User: The target is a radical SAM protein from Bacillales.

Target sequence: MSNYFHYVERLGIEIPVLDVDWEAYPSEVRVEILLRWEQIRGAIPDRIMKLEASIIYKQNQLDREDDFPTSCRLNSEIADLASIINDLHLWFRVNQDLESKTHH

Starting nanobody, numbered sequentially along the chain: QVQLVESGGGSVQAGGSLRLSCAASGSISSILLLGWFRQAPGKEREGVAALDVKYGNTYYANSVKGRFTVSLDNAKNTVYLQMNSLKPEDTALYYCAAMERYDDDGNYRSSVDYWGQGTQVTVSA

Predicted complex (target, then binder):
Amino acid sequence: MSNYFHYVERLGIEIPVLDVDWEAYPSEVRVEILLRWEQIRGAIPDRIMKLEASIIYKQNQLDREDDFPTSCRLNSEIADLASIINDLHLWFRVNQDLESKTHH
Amino acid sequence: QVQLVESGGGSVQAGGSLRLSCAASGSISSILLLGWFRQAPGKEREGVAALDVKYGNTYYANSVKGRFTVSLDNAKNTVYLQMNSLKPEDTALYYCAAMERYDDDGNYRSSVDYWGQGTQVTVSA
């Protein structure tokens, strides 16, 4: 079970790491992978929303900021959060068709 | 610890150019921003230019936009400040600066974490 997922600290989630074609896994293993991935995927939208809220918070600070190093730091942190959100969107779409076949 | 060593300061006539260099060494993997500040006699230190190490975004004070360019040579861990169309008002002690990455839990640090020794730039009329 844990052999099929790897925690990515930057993203704050586990992602699937599959070393063979999907059809090569026994059906019992495929079910376990799907159930776990559905649980992880289900948390992605809320995580994106929290990161978007952090960006908005930092943008509001940036609008009022007169200090050069603080402005530079805020801009760089916003860029990093935006990059994380983009990657989470891409992972959310992995095996998207499987979501319609699984109920949570 | 991060060490910053500046070079390239000197005297130049108005309209001239200088290129400052800052070699960064030590625990540099944690650095978010590398940049330049300056302090003229009797004035407070002010930000000039900075570069985001990961994404390459650059930031400039309004007084130097279009005249100064900050860049990074990753192979040498060296940040540069190309100063063109220099004015007497650019006369100052120029400092290389480094800022470490923020703690993601919202712990804000607004100060520069590491400073170089400074290099003098003098622009004569």
């Amino acid at each position: 079970m844990s052999n099929y997922f790897h925690y990515v600290e930057r993203l704050g989630i586990e992602i699937p790491v599959l070393d063979v074609d999907w059809e090569a896994y026994p059906s019992e293993v495929r079910v376990e992978i799907l159930l776990r991935w559905e649980q992880i995927r289900g948390a992605i939208p809320d995580r994106i929303m929290k990161l978007e809220a952090s960006i908005i918070y930092k943008q509001n600070q940036l609008d009022r900021e007169d200090d050069f190093p603080t402005s530079c730091r805020l801009n760089s942190e916003i860029a990093d959060l935006a990059s994380i959100i983009n990657d989470l969107h891409l992972w959310f779409r992995v095996n998207q068709d499987l979501e319609s076949k699984t109920h949570h | 610890q991060v060490q910053l060593v500046e070079s390239g300061g000197g005297s130049v006539q108005a309209g001239g150019s200088l290129r400052l260099s800052c070699a960064a060494s030590g625990s540099i993997s944690s650095i978010l921003l590398l940049g330049w500040f300056r302090q003229a006699p009797g004035k407070e230190r002010e930000g000039v230019a900075a570069l985001d190490v990961k994404y390459g975004n650059t930031y400039y004070a309004n007084s130097v936009k279009g005249r100064f360019t900050v860049s990074l040579d990753n192979a040498k861990n060296t940040v540069y400040l190309q100063m063109n169309s220099l004015k007497p008002e650019d006369t100052a002690l120029y400092y290389c600066a480094a800022m470490e990455r923020y703690d993601d839990d919202g712990n804000y640090r607004s100060s520069v974490d590491y400073w170089g020794q400074g290099t003098q730039v003098t622009v004569s009329a």

All structures and binding outcomes here are computed, and none has been measured.

Would M99Q help or hurt the interaction with the target?

Expert: It is predicted to hurt badly. The binder's M99, in CDR3, rests against the target's P69 and R73, and with glutamine no reliable pose emerges. A polar amide probably substitutes poorly for methionine against a proline ring and the carbon stem of an arginine. The starting design remains the running best.

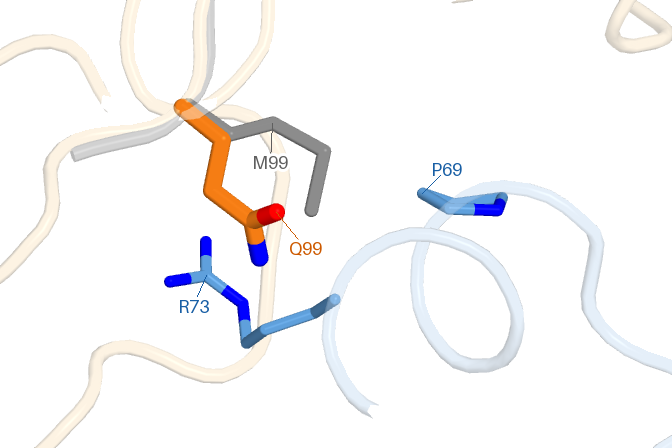
M99Q is overlaid on the earlier pose near target P69 and R73, with the old side chain gray, the new one orange and target residues blue. Each close-up shows one of several predicted models, with close polar atoms joined by dashes; only those that persist from model to model count as bonds in the text.

User: Following Y108N+S110T+S111E+V112W, how does the binder compare with the running best?

Expert: It is predicted to bind worse, so these CDR3 swaps are dropped. W112 leans on target P69, which valine only grazed, but the binder's M99 loses that proline, and its L33 and E100 lose their contacts with target R73. Tryptophan may crowd its neighbors, though the variant doesn't isolate it.

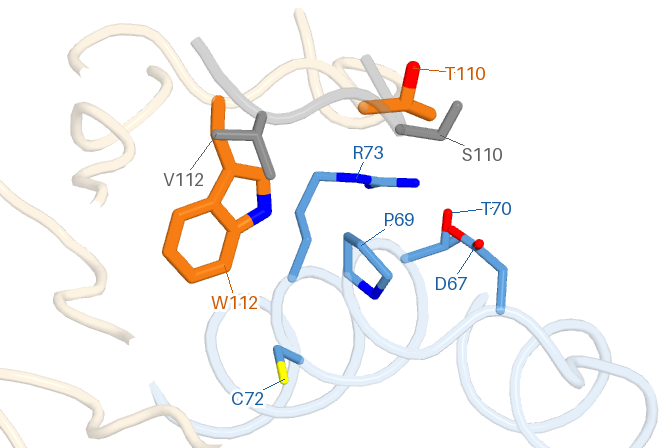
S110T and V112W are shown with target D67, P69, T70, C72 and R73.

User: Does K54G+Y55N+N107S+R109E strengthen the binder's hold?

Expert: No, predicted binding stays roughly where it was, and the swaps aren't kept. In CDR2, G54 gives up a salt bridge to target D80, and N55 only brushes target A79. In CDR3, E109 preserves the backbone hydrogen bond to target R73. Removing lysine also ends a like-charge encounter with target R10, which may offset the losses.

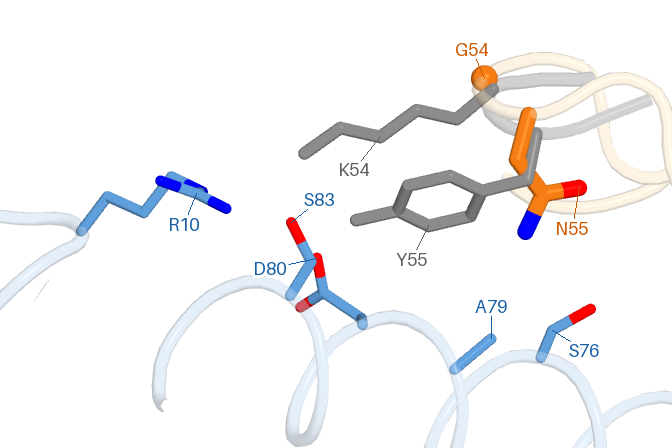
Y55N and K54G are shown with target R10, S76, A79, D80 and S83.

User: Would Y55L alone help or hurt?

Expert: It is predicted to help, and this variant becomes the running best. Leucine still covers target A79 and D80, although tyrosine's contact with S83 and hydrogen bond to D80 disappear. The binder's Y59 gains a hydrogen bond to the backbone of target S76, so a smaller hydrophobic side chain may let CDR2 settle better against the helix.

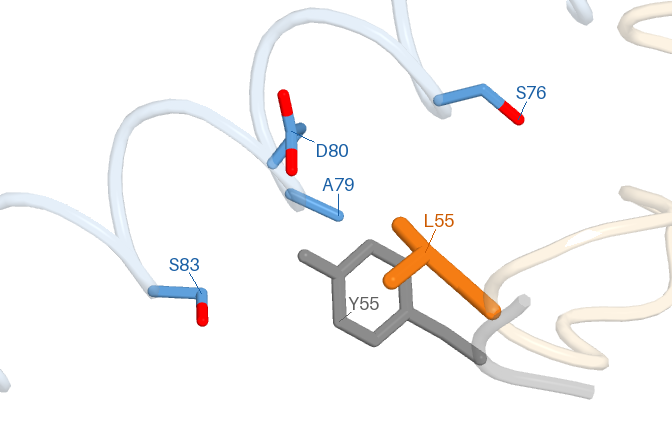
Y55L is shown with target S76, A79, D80 and S83.

User: How does L32Y+A50Y+D52N compare with the running best?

Expert: It is predicted to bind far worse, with no dependable pose, and is set aside. Before the swaps, L32 in CDR1 touches target R73 and S76, while in CDR2, A50 meets target F68 and D52 hydrogen-bonds to target S76. The tyrosines may be too large for these places, but the cause can't be pinned on one swap.

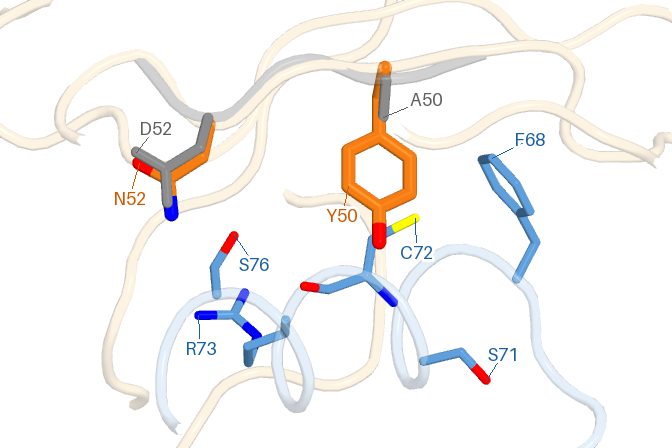
A50Y and D52N are overlaid on the earlier pose near target F68, S71, C72, R73 and S76.

User: Does R101W+R109N+S110W tighten the interaction?

Expert: No, predicted binding gets much weaker, with no convincing pose, so the running best stands. The original CDR3 residues only skim target D67, T70 and R73, and such light contacts don't explain the drop. The added bulk might change the loop's shape.

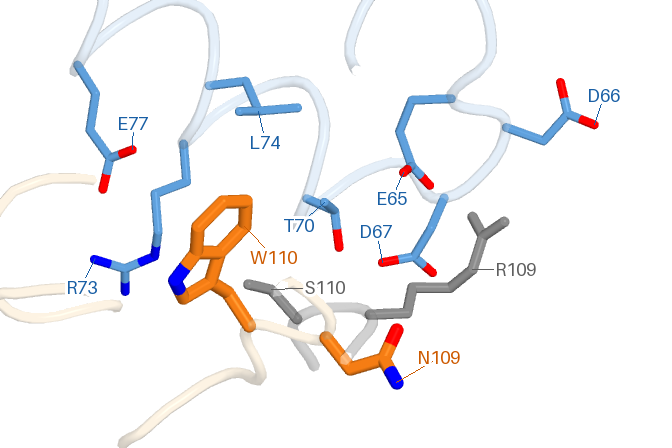
S110W and R109N are shown with target E65, D66, D67, T70, R73, L74 and E77.

User: Is S110Y by itself a help or a hindrance?

Expert: A hindrance, the prediction says, and it isn't kept. Tyrosine presses against target T70, which serine only grazed, but the binder's D113 loses its salt bridge to target R73. The ring seems to gain its contact by disturbing another part of CDR3.

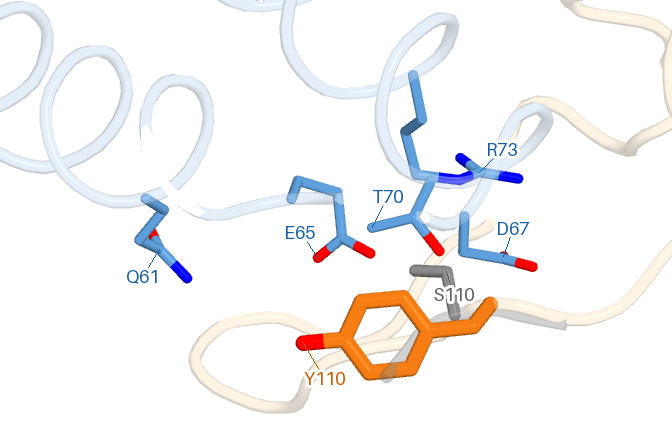
S110Y is shown with target Q61, E65, D67, T70 and R73.

User: Where does L33Y+D52R+M99E+D113N leave the binder?

Expert: Far below the running best in predicted binding, without a credible pose, so it is discarded. The swaps reach every CDR, altering the binder's L33 against target C72 and R73, its D52 bonded to S76, its M99 against P69 and R73, and its D113 paired with R73. Any of these changes in size or charge could contribute.

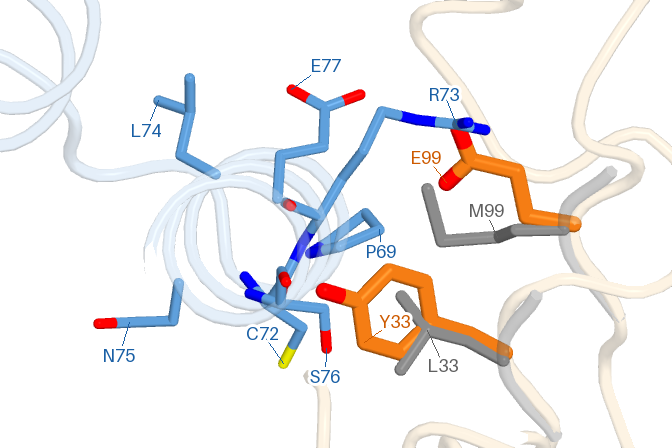
L33Y and M99E are overlaid on the earlier pose near target P69, C72, R73, L74, N75, S76 and E77.

User: Does S30N+L55N+S110G+S111E strengthen binding?

Expert: No, it is predicted to weaken greatly, and the variant is dropped. No trustworthy pose is found. The binder's L55 had lain against target A79 and D80, while the replaced serines touched little or nothing. Losing leucine may matter, but N55 appeared earlier in a variant that held level, so the contacts don't fully explain this.

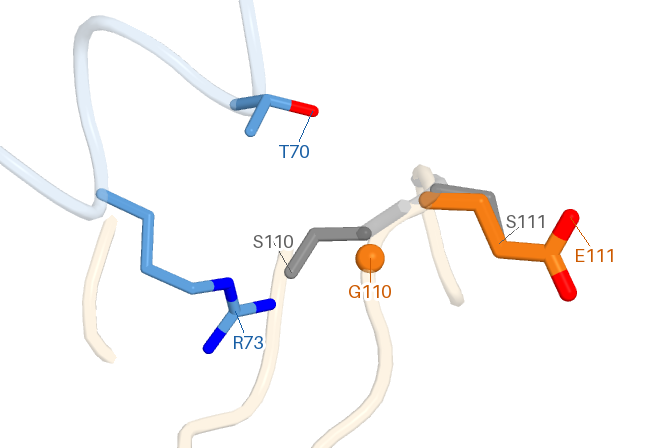
S110G and S111E are overlaid on the earlier pose near target T70 and R73.

User: Would N57I+Y102R+N107S+R109K help or hurt?

Expert: It should help, by the prediction, and all these swaps enter the running best. In CDR3, R102 lies along target R73, where tyrosine had no lasting contact in the previous best. Arginines can stack despite their like charges, which may be happening here. The binder's Y59 also gains contact with target F68, while its I57, S107 and K109 touch only lightly. No single swap can take the credit.

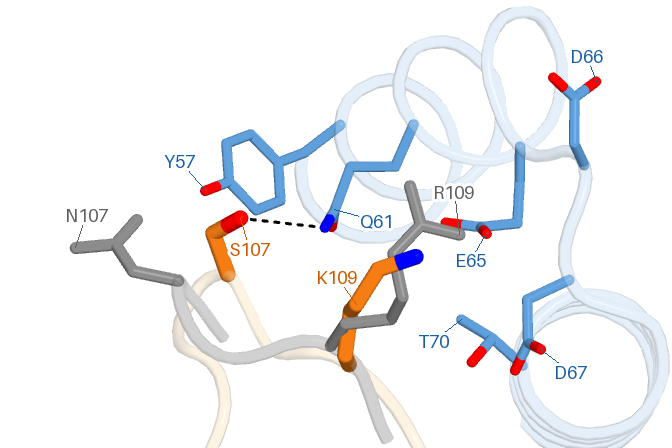
R109K and N107S are shown with target Y57, Q61, E65, D66, D67 and T70.

User: Following S110G alone, how does the binder compare?

Expert: It is predicted to bind comparably, so serine stays. Glycine makes a backbone hydrogen bond to target T70, where serine had no stable contact. Its flexibility may permit that bond while making the loop costlier to hold in place.

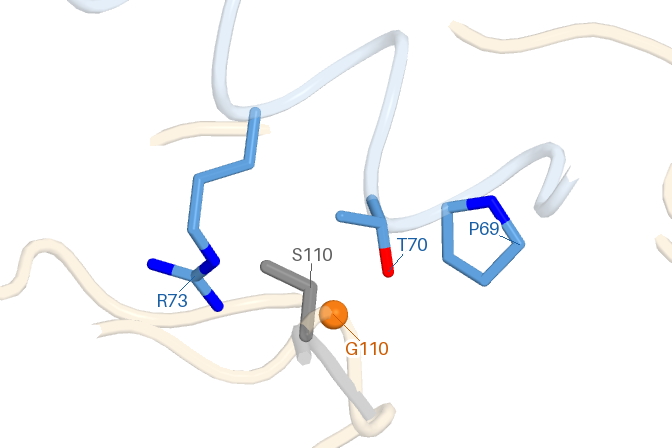
S110G is shown with target P69, T70 and R73.

User: Does L32V+Y59F+S110G improve the binder's grip?

Expert: No, predicted binding gets weaker, and the running best is unchanged. In CDR2, F59 still meets target C72 and N75, but loses F68 and, lacking a hydroxyl, the hydrogen bonds to S76. The shorter V32 loses target S76 and only brushes R73. Since S110G was neutral alone, these losses are the likelier cause.

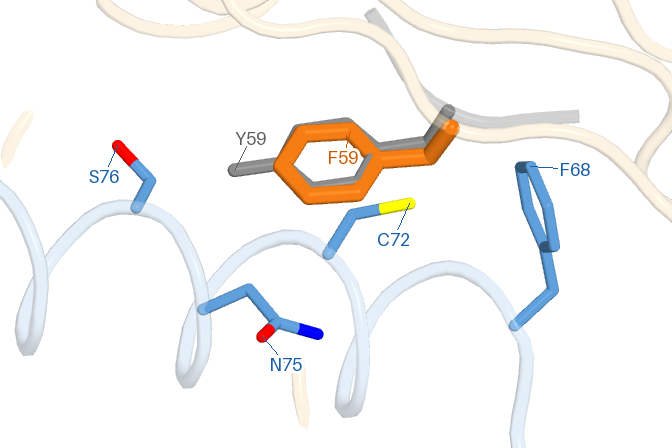
Y59F is shown with target F68, C72, N75 and S76.

User: Would K54G+L55S+D105I+K109P help or hurt?

Expert: It is expected to hurt, and isn't carried forward. G54 and S55 lose the salt bridge to target D80 and the cover over A79 and D80. The binder's I105 grazes target S54 and K58, and its framework F37 gains target F68, apparently too little to compensate. P109 skims target T70, as lysine did.

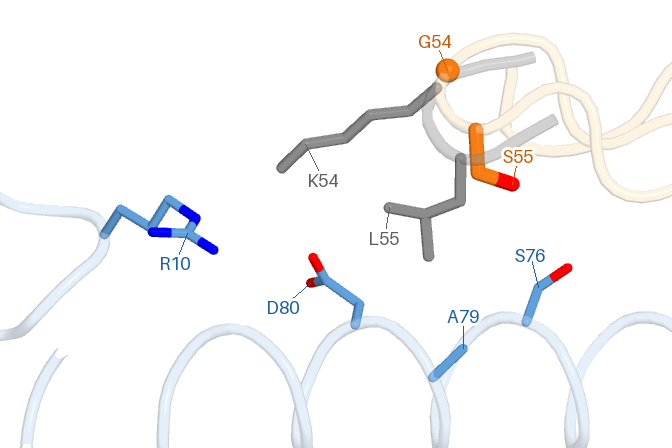
L55S and K54G are shown with target R10, S76, A79 and D80.

User: How does L33T+K54R+Y59L+R102Y measure up?

Expert: It is predicted to bind worse than the running best, which stays. R54 retains the salt bridge to target D80, but L59 cannot hydrogen-bond to target S76, and T33 and Y102 let go of target R73. The pose shifts, and the binder's E100 and D113 lose their bonds to R73 too. New contacts with target F68, N75 and E77 don't seem to make up for that.

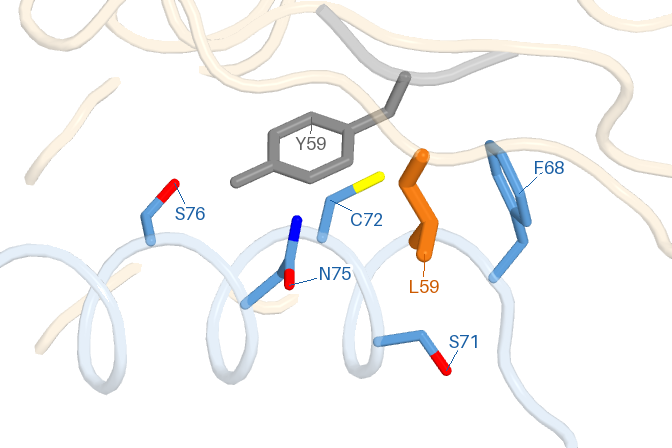
Y59L is shown with target F68, S71, C72, N75 and S76.

User: Does L33Q+Y59L+E100T+K109R strengthen the hold?

Expert: No, the computed binding is far weaker, so it is dropped. Q33 hydrogen-bonds to target S76 and the backbone of C72, but L59 again lacks tyrosine's bonds to S76. Target R73 loses the binder's residue 33, its R102 and the backbone bond from residue 100, while R109 only grazes it. Uncovering this arginine plausibly outweighs the new bonds.

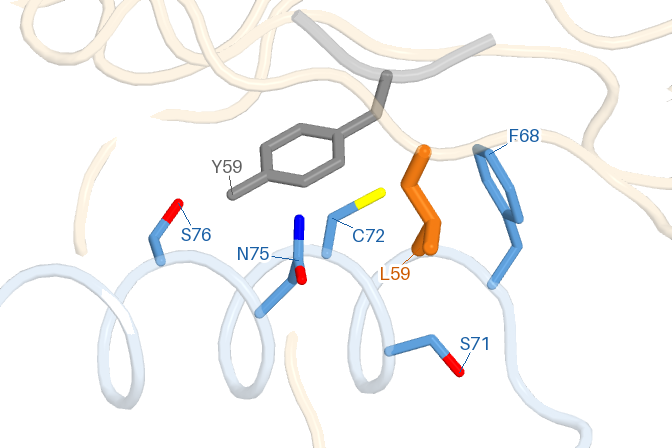
Y59L is shown beside target F68, S71, C72, N75 and S76.

User: Would M99E+E100Y+K109R+S110V help or hurt?

Expert: It is predicted to hurt a great deal, and none of it is kept. V110 nestles against target P69, T70 and R73, but E99 barely reaches P69, and Y100 loses the backbone bond to R73. The binder's L32, L33 and L55 also lose contacts. The result fits a nonpolar preference at binder position 99, though other swaps share in it.

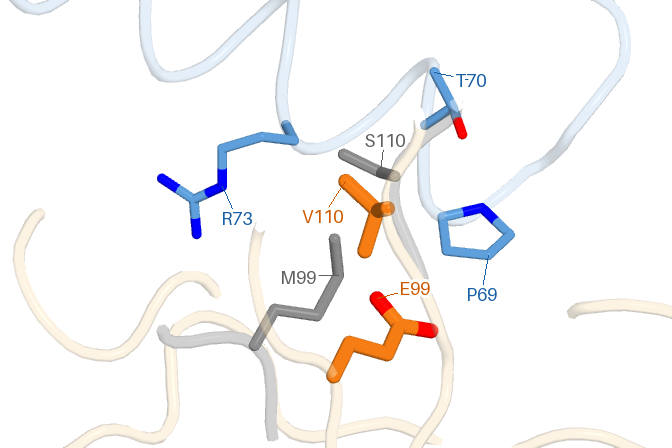
S110V and M99E are shown with target P69, T70 and R73.

User: Following Y108V+S110G+S111E, how does the binder compare?

Expert: It is predicted to bind better, and becomes the running best. Where tyrosine only brushed target T70, V108 tucks against target R73 and L74 and forms a backbone hydrogen bond to Q61. The binder's G110 and K109 make backbone bonds to target T70 and R73 respectively, although its L55 loses target D80. E111 only grazes R73. Smaller side chains may let CDR3 lie closer, but S110G alone was neutral, so the gain appears to need one or both of the other swaps.

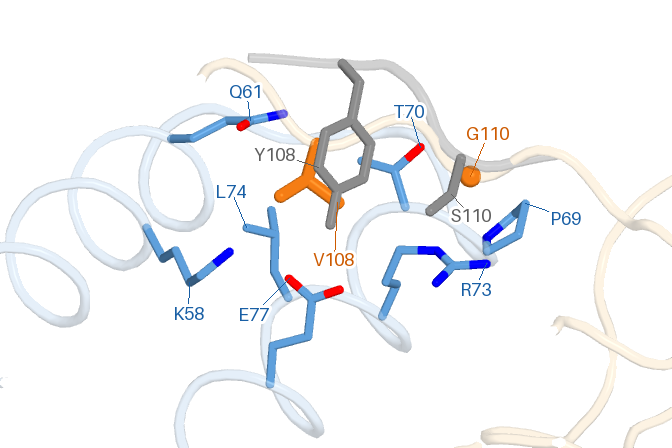
Y108V and S110G are shown with target K58, Q61, P69, T70, R73, L74 and E77.

User: Does L32V+Y59R+R102Q+S107G strengthen binding?

Expert: No, it is modelled as weaker, and the running best stays. R59 reaches target L62 and hydrogen-bonds to S71, but gives up F68, N75 and S76. V32 also loses target S76, while Q102 keeps contact with target R73. G107 loses its light contacts, and neighboring V108 loses its bond to target Q61. Weaker contact with S76 is again a plausible cause.

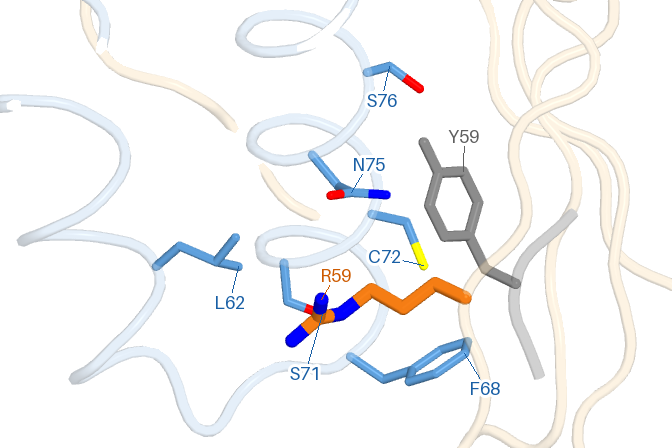
Y59R is shown with target L62, F68, S71, C72, N75 and S76.

User: Which design is best overall, and what does this target want?

Expert: The best carries Y55L+N57I+Y102R+N107S+Y108V+R109K+S110G+S111E. It is predicted to bind far better than the start, with moderate confidence in the modelled interface.

Final sequence: QVQLVESGGGSVQAGGSLRLSCAASGSISSILLLGWFRQAPGKEREGVAALDVKLGITYYANSVKGRFTVSLDNAKNTVYLQMNSLKPEDTALYYCAAMERRDDDGSVKGEVDYWGQGTQVTVSA

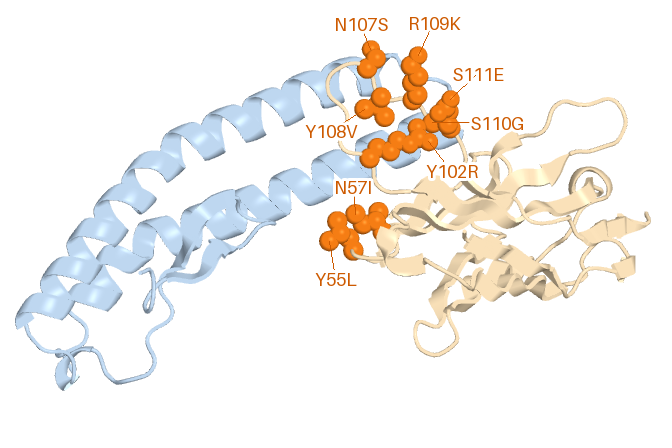
The final complex shows the target in pale blue, the binder in pale orange and side chains that differ from the start as orange spheres.

The predictions favor a binder that follows the target's helix from F68 to D80 and surrounds R73. On the binder, that means nonpolar L33 and M99 against R73, R102 alongside it, and backbone bonds to it from positions 100 and 109. Compact V108 and G110 appear to suit a close approach to target Q61, T70 and L74.

Farther along, they favor the binder's L32, D52 and Y59 around target S76, with tyrosine offering both a ring for target F68 and C72 and a hydroxyl for hydrogen bonding. Every variant replacing Y59 fares worse, though always alongside other swaps. The binder's A50 and F37 meet target F68 and P69, leucine beats tyrosine at position 55 beside target A79, and K54 pairs with target D80, although that bridge may be dispensable.

The predictions argue against polar residues at binder position 99, large aromatics at 110, and new contacts that come at the expense of those around target R73 and S76.